# Nanobody variants against an Arm DNA-binding domain-containing protein

The target is an Arm DNA-binding domain-containing protein from Pseudomonadota.

Target sequence: MQCARPHRKNRRISISDAQGLYLLVKPNGTKLWRLKYRFGGKETALSFGAYPEVSLINARRARESAREELRNGQDPSLTRQQKRAEAVRTSI

Starting nanobody binder, numbered sequentially: EVQLVESGGGLVQTGDSLRLSCAASGSISSSSDMAWFRQAPGKQRELVARVGSRGSPEYADFAKVRFTISRDTAKQTVYLQMSSLRPEDTAVYYCAVYDDFDLYWGQGTQVTVSS

Backbone model:
């Protein structure tokens, strides 16, 4: 019986697209679109939702939206939090 | 990793000129943008001007006439020449570099314009 080695690694099994976009494959098989970016020197990651519900084309569009926000000095994570809060507020 | 050092801020009178400088340490790509933003007390940080390694600079409307951005790509340095300064130009001026999906900020330099 072979014991599983204890690994500190939550190894992301990823399928990289260009320019920081990747799929994070979790141990349970869930696949999440992620964008690695840096704001004010701090590296972080932004989630765009799950594959295949979010297509590669739509993940790339979300990446380009985040690119423009960064170029204008805005943190894409905060912008998306604000849009979600506004959408909740305007629901009837 | 990129570090940015601004200089040239200070206290000046209405109508004066100032030149801000910002040098980036570390490698930035040839496709990077360098920019100036400003933040007055109680206001959001706003773009003043932006320039890539090629192409025309972009300016905020308030800056188009009185401010000039320029860049020395070999020195990785961006400049902001400010003319005809007004009290409403009083703010902390921040240098920024946008390099791929990495945005870096300087610590800022204070510009204060008295009447």
């Amino acid at each position: 019986m072979q014991c599983a080695r204890p690994h500190r690694k939550n190894r992301r099994i990823s399928i990289s697209d260009a320019q920081g976009l990747y799929l994070l494959v979790k141990p349970n098989g869930t696949k999440l679109w992620r964008l690695k970016y840096r704001f004010g020197g701090k590296e972080t990651a932004l989630s765009f939702g799950a594959y295949p519900e979010v297509s590669l084309i739509n993940a790339r569009r979300a990446r380009e939206s985040a690119r423009e926000e960064l170029r204008n000095g805005q943190d894409p994570s905060l912008t998306r939090q604000q849009k979600r809060a506004e959408a909740v507020r305007t629901s009837i | 990793e990129v570090q940015l050092v601004e200089s040239g801020g200070g206290l000046v009178q209405t109508g004066d000129s100032l030149r801000l400088s910002c040098a980036a340490s570390g490698s930035i790509s040839s496709s990077s943008d360098m920019a100036w933003f400003r933040q007055a007390p109680g206001k959001q940080r706003e773009l003043v001007a932006r320039v890539g390694s090629r192409g025309s600079p972009e300016y905020a409307d308030f800056a188009k006439v009185r401010f000039t951005i320029s860049r020395d790509t070999a020195k990785q340095t961006v400049y902001l020449q400010m003319s005809s300064l007004r009290p409403e130009d009083t703010a902390v001026y921040y240098c920024a570099v946008y390099d791929d999906f990495d945005l870096y900020w300087g610590q800022g330099t204070q510009v204060t314009v008295s009447s």

All structures and outcomes here are computed predictions about the binding interface, not measurements.

## The binder's contacts around target Arg67 and Arg71

Q: The binder's Asp100, in CDR3, forms a salt bridge with target Arg67. How would Asp100Gly fare against the starting design?

A: Likely far worse. No reliable binding pose emerges. Glycine removes the charge pairing and may loosen the loop, so the starting sequence remains the working design.

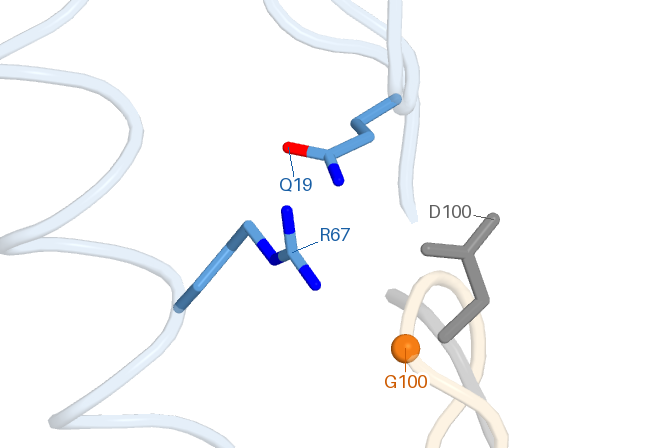
Asp100Gly near target Gln19 and Arg67, with the old side chain gray, the new one orange and target residues blue. Throughout, dashed lines are the polar contacts of just the one model drawn; the text counts only contacts that most of the models share.

Q: Arg50, in CDR2, rests against target Arg71 and hydrogen-bonds to its backbone, despite their like charges. Does Arg50Glu cost or gain us anything?

A: It costs a great deal of predicted binding, leaving no trustworthy pose. An opposite charge looks attractive, but glutamate cannot donate that hydrogen bond, which may matter more.

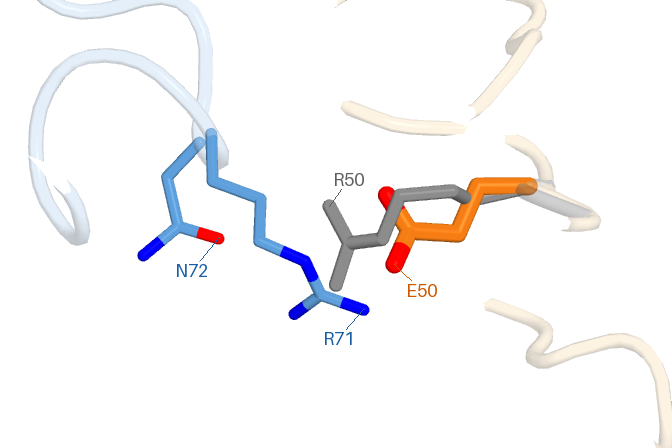
Arg50Glu, laid onto the earlier pose, near target Arg71 and Asn72.

Q: Asp33, in CDR1, makes a salt bridge with target Arg71. Is Asp33Arg harmful or helpful?

A: Very harmful, apparently: the prediction cannot place the binder with confidence. Reversing the charge probably turns attraction to target Arg71 into repulsion.

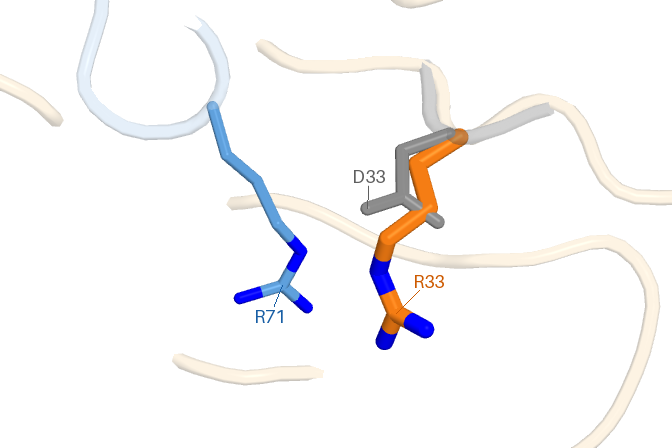
Asp33Arg, laid onto the earlier pose, near target Arg71.

Q: Tyr98, in CDR3, lies against target Leu70 and Arg71. A colleague thinks Tyr98Glu binds more poorly than the working design. Do the predictions agree?

A: Yes, it is predicted to be far worse, with no dependable pose. A carboxylate is presumably a poor cover for greasy target Leu70, even with an arginine nearby.

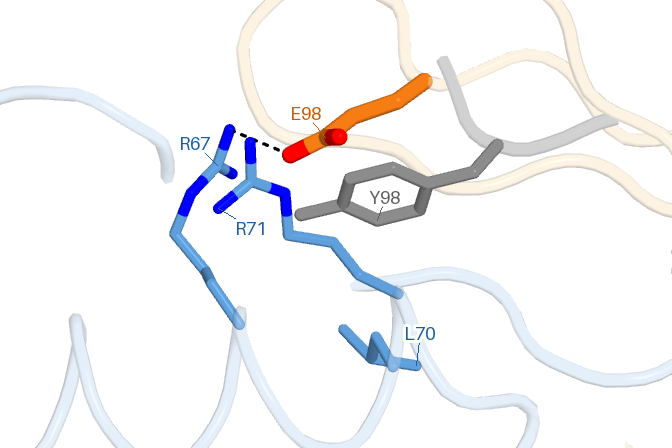
Tyr98Glu near target Arg67, Leu70 and Arg71.

Q: Return to Asp33 and its salt bridge with target Arg71. Does Asp33Glu improve on the working design?

A: Yes, predicted binding improves. Glu33 keeps the salt bridge and also leans against target Arg71, suggesting that the extra reach helps. Elsewhere, binder Leu103 gains a backbone hydrogen bond with target Gly41, while binder Tyr104 loses its hydrogen bond to target Arg38. Glu33 enters the working design.

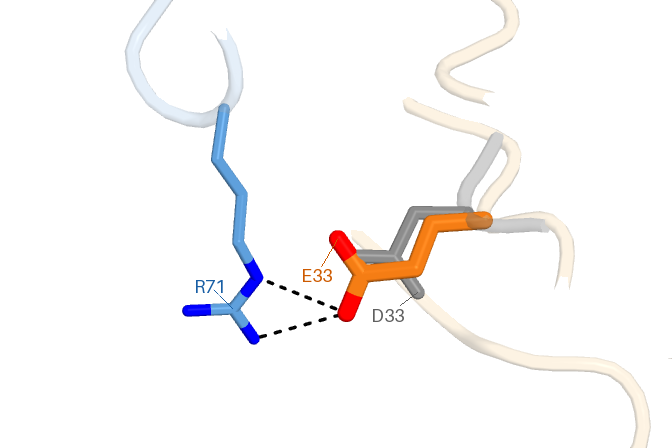
Asp33Glu beside target Arg71.

## CDR3 along the target's strand

Q: Leu103 pairs backbone to backbone with target Arg38, Gly40 and Gly41, and touches target Phe39 and Gly73. Is Leu103Ile better, worse or equivalent?

A: A worse binder, as modelled. Ile103 lets go of target Gly41 and Gly73, keeps the other contacts and reaches target Leu70. Branching next to the backbone may fit less well, though these small shifts do not settle the cause. Leucine stays.

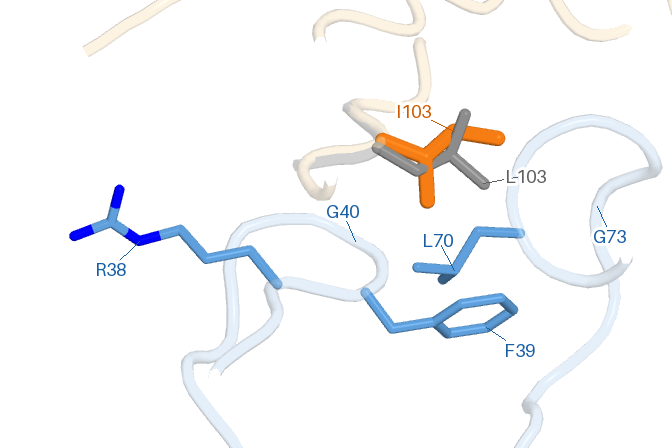
Leu103Ile among target Arg38, Phe39, Gly40, Leu70 and Gly73.

Q: Asp102 now rests on target Arg38, without the salt bridge it had at the start. How would Asp102Ser fare?

A: Likely better than the working design. Ser102 still touches target Arg38, so a charge seems unnecessary here. Binder Tyr98 gains contact with target Arg67, but binder Glu58, Phe101 and Leu103 lose their links to target Arg71, Tyr37 and Gly41, respectively. The contacts do not clearly explain the gain. Ser102 is carried forward.

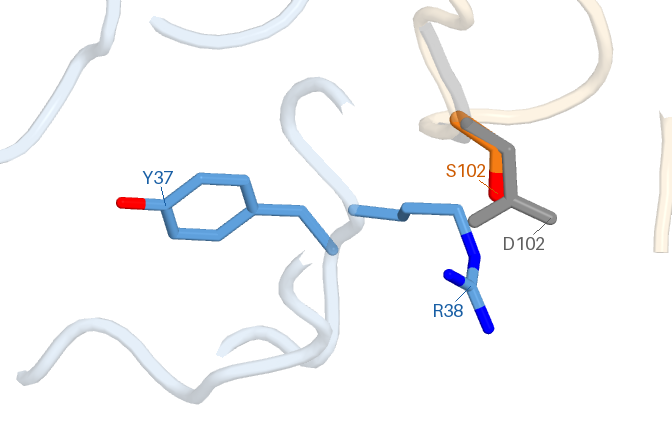
Asp102Ser near target Tyr37 and Arg38.

## The loops facing the target's helix and Gln19

Q: Pro57, in CDR2, has no lasting target contact, and Asp100 now only grazes target Gln19. Does Pro57Thr + Asp100Gly cost or gain us anything?

A: Much predicted binding is lost. Thr57 makes no lasting contact either, and Gly100 hydrogen-bonds through its backbone to target Arg67. Other contacts shift, notably binder Phe101 slipping off target Leu35 and Arg63. That could explain the decline, but neither replacement can be singled out, and neither is kept.

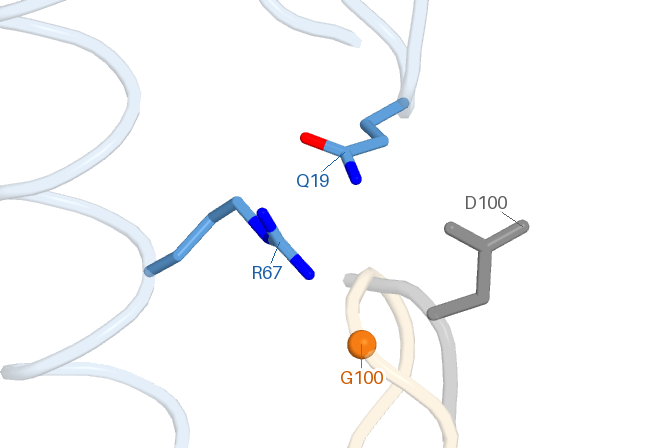
The Asp100Gly part of this variant, near target Gln19 and Arg67.

Q: Arg50 now hydrogen-bonds to target Asn72 as well as the backbone of target Arg71. Is Arg50Tyr harmful or helpful?

A: Very harmful in the prediction, which finds no convincing pose. Tyrosine removes the like charge, but its rigid ring probably cannot reproduce arginine's flexible reach and hydrogen bonding.

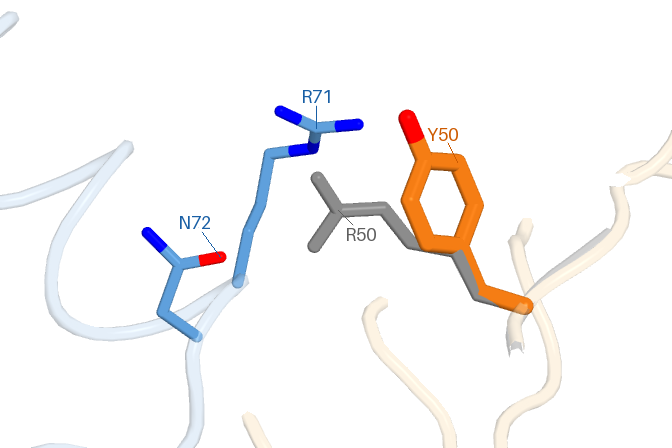
Arg50Tyr, laid onto the earlier pose, near target Arg71 and Asn72.

Q: Glu33 holds the salt bridge to target Arg71. My colleague expects Glu33Gln to bind more poorly. Is that so?

A: Yes, predicted binding is weaker. Gln33 offers target Arg71 only a hydrogen bond, and binder Tyr98 loses contact with target Arg67. Glutamine is about the same size as glutamate, so the negative charge itself seems to count.

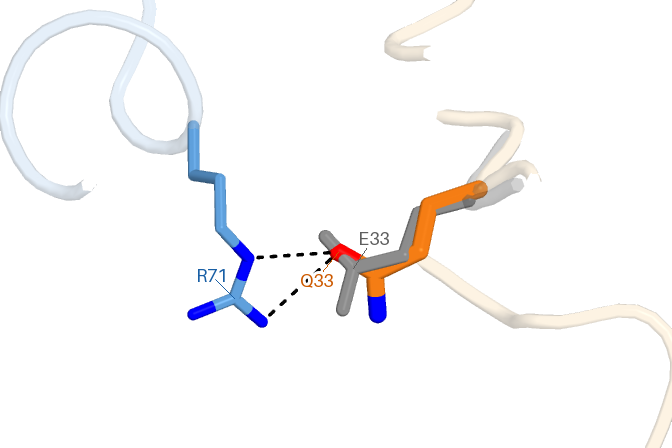
Glu33Gln beside target Arg71.

Q: Phe101, in CDR3, nestles among target Gln19, Leu35, Arg63, Arg67 and Leu70, and pairs its backbone with target Arg38. Does Phe101Tyr improve matters?

A: No, predicted binding declines. Tyr101 hydrogen-bonds to target Gln19 and touches target Tyr37 but leaves target Leu70, while binder Tyr98 leaves target Arg67. Accommodating the hydroxyl may cost more in nonpolar packing than the new bonds repay.

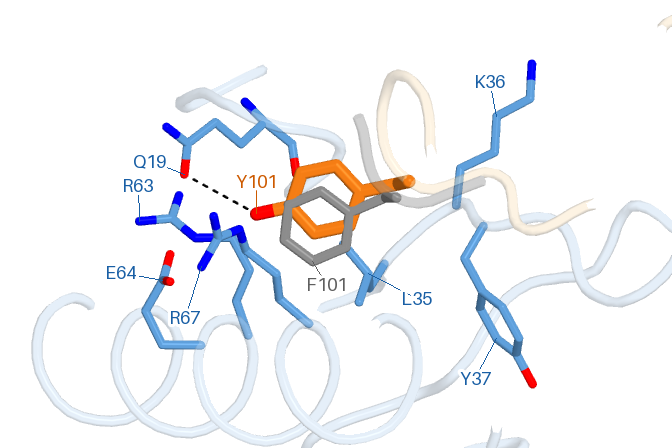
Phe101Tyr among target Gln19, Leu35, Tyr37, Arg63, Arg67 and their neighbors.

Q: Arg50 hydrogen-bonds to target Arg71 and Asn72, while Tyr98 covers target Arg67, Leu70 and Arg71. Is Arg50His + Tyr98Trp better, worse or equivalent?

A: A far worse binder by prediction, with no credible pose. Histidine may be too short or tryptophan too bulky. The other replacements of Arg50 fare as badly alone, so this says little about tryptophan.

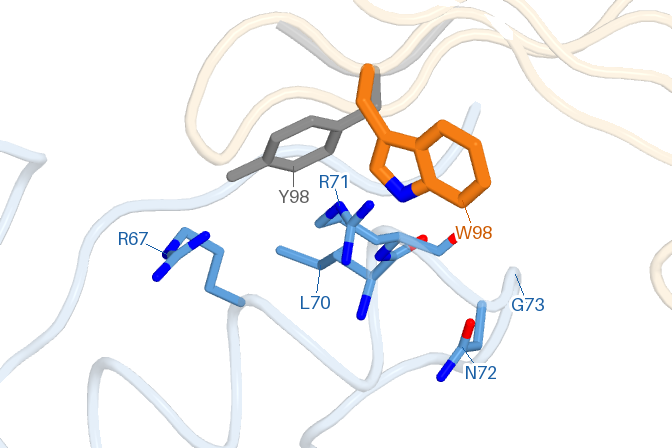
The Tyr98Trp part of this variant, laid onto the earlier pose, near target Arg67, Leu70, Arg71, Asn72 and Gly73.

Q: Glu58, in CDR2, now just brushes target Arg71. How would Glu58Tyr fare?

A: Likely on par with the working design. Tyr58 finds no lasting partner, and binder Arg50 loses its hydrogen bond to the backbone of target Arg71. Position 58 seems peripheral, and that bond alone evidently cannot explain Arg50's importance. Glu58 stays.

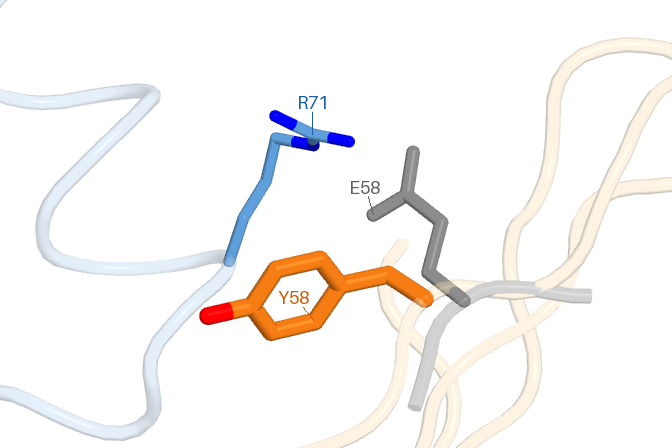
Glu58Tyr near target Arg71.

## CDR3 between strand and helix

Q: Phe101 fills a pocket lined by target Leu35 and Leu70 and flanked by target Arg63 and Arg67. Does Phe101Asp cost or gain us anything?

A: It costs much of the predicted binding. Asp101 keeps only the backbone bond with target Arg38. Binder Glu33, Arg50 and Glu58 gain contacts with target Arg71, but these do not compensate. Despite its arginines, the pocket appears to want a nonpolar ring.

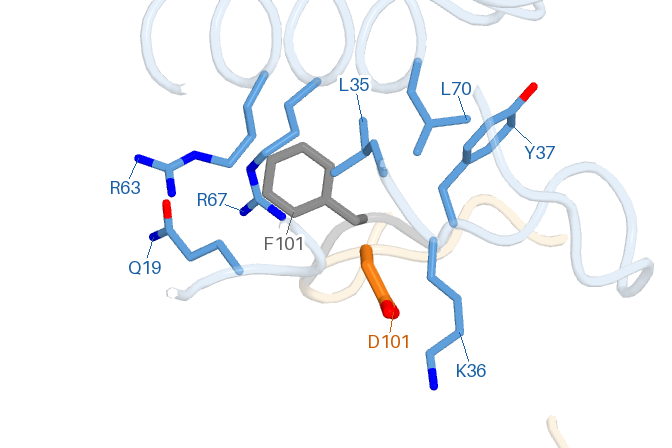
Phe101Asp among target Gln19, Leu35, Tyr37, Arg63, Arg67 and Leu70.

Q: Ser102 lies against target Arg38. Is Ser102Pro harmful or helpful?

A: Very harmful, apparently, as no reliable pose is predicted. Binder Phe101 and Leu103, on either side, both pair with the target's backbone, and proline's ring may distort the shape this requires.

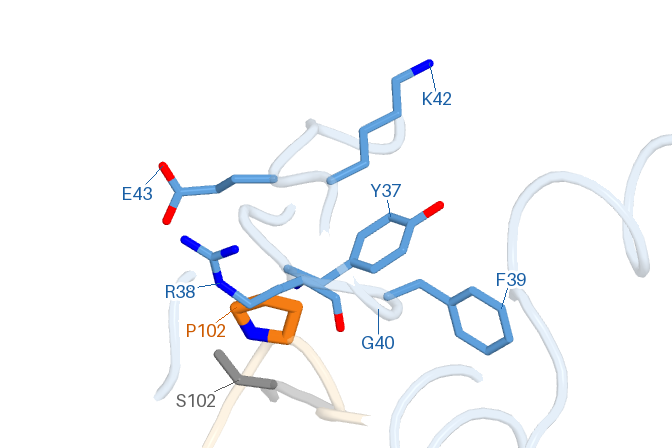
Ser102Pro, laid onto the earlier pose, near target Tyr37, Arg38, Phe39 and Gly40.

Q: Tyr98 touches target Arg67, Leu70 and Arg71, and Asp100 grazes target Gln19. My colleague suspects Tyr98Leu + Asp100Gly binds more poorly than the working design. What is your opinion?

A: It is predicted to bind more strongly, and both replacements are kept. Leu98 sits on target Leu70 and Arg71, and the backbone of Gly100 hydrogen-bonds to target Arg67. Binder Arg50 regains packing against target Arg71, as does binder Phe101 against target Tyr37.

Smaller side chains may let the loop settle more snugly. Leu98 is never tried alone, and Gly100 appears in earlier variants that fare far worse, so the credit belongs to the pair in this setting.

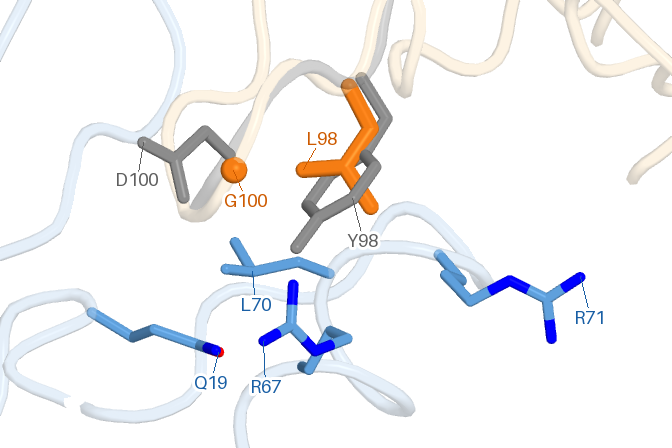
Tyr98Leu + Asp100Gly near target Gln19, Arg67, Leu70 and Arg71.

## The whole interface

The best design overall carries Asp33Glu + Tyr98Leu + Asp100Gly + Asp102Ser. It has a confidently modelled interface and is predicted to bind far better than the start.

Final sequence: EVQLVESGGGLVQTGDSLRLSCAASGSISSSSEMAWFRQAPGKQRELVARVGSRGSPEYADFAKVRFTISRDTAKQTVYLQMSSLRPEDTAVYYCAVLDGFSLYWGQGTQVTVSS

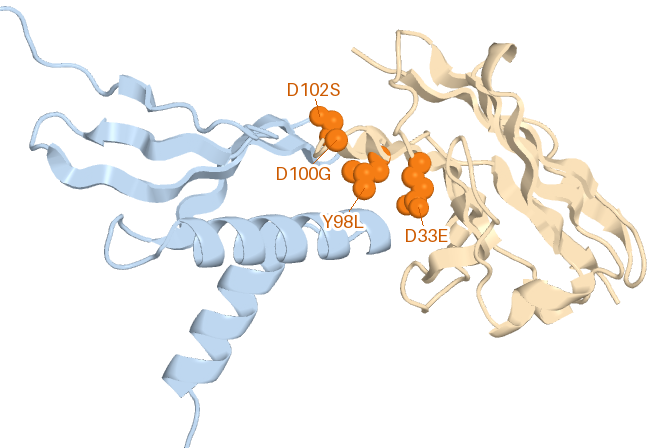
The final complex, with the target pale blue, the binder pale orange and side chains that differ from the start as orange spheres.

Along the target's helix, the predictions favor an acid at binder position 33, preferably glutamate, to pair with target Arg71, and arginine at 50 to engage target Arg71 and Asn72. Position 98 suits an uncharged side chain that covers target Leu70, with leucine plus Gly100 the best combination tried. Binder framework residues Phe37 and Trp105 add contacts around target Gly73.

Toward the strand, they favor phenylalanine in the pocket at binder position 101, serine over aspartate at 102 and leucine at 103, with the backbone free to pair with target Arg38 and Gly40.

The predictions argue against losing the negative charge at 33, replacing Arg50, adding a hydroxyl at 101, or placing proline at 102 or isoleucine at 103. Nor is an arginine-rich target a reason to add acids everywhere: at binder positions 50, 98 and 101, they are predicted to weaken binding sharply.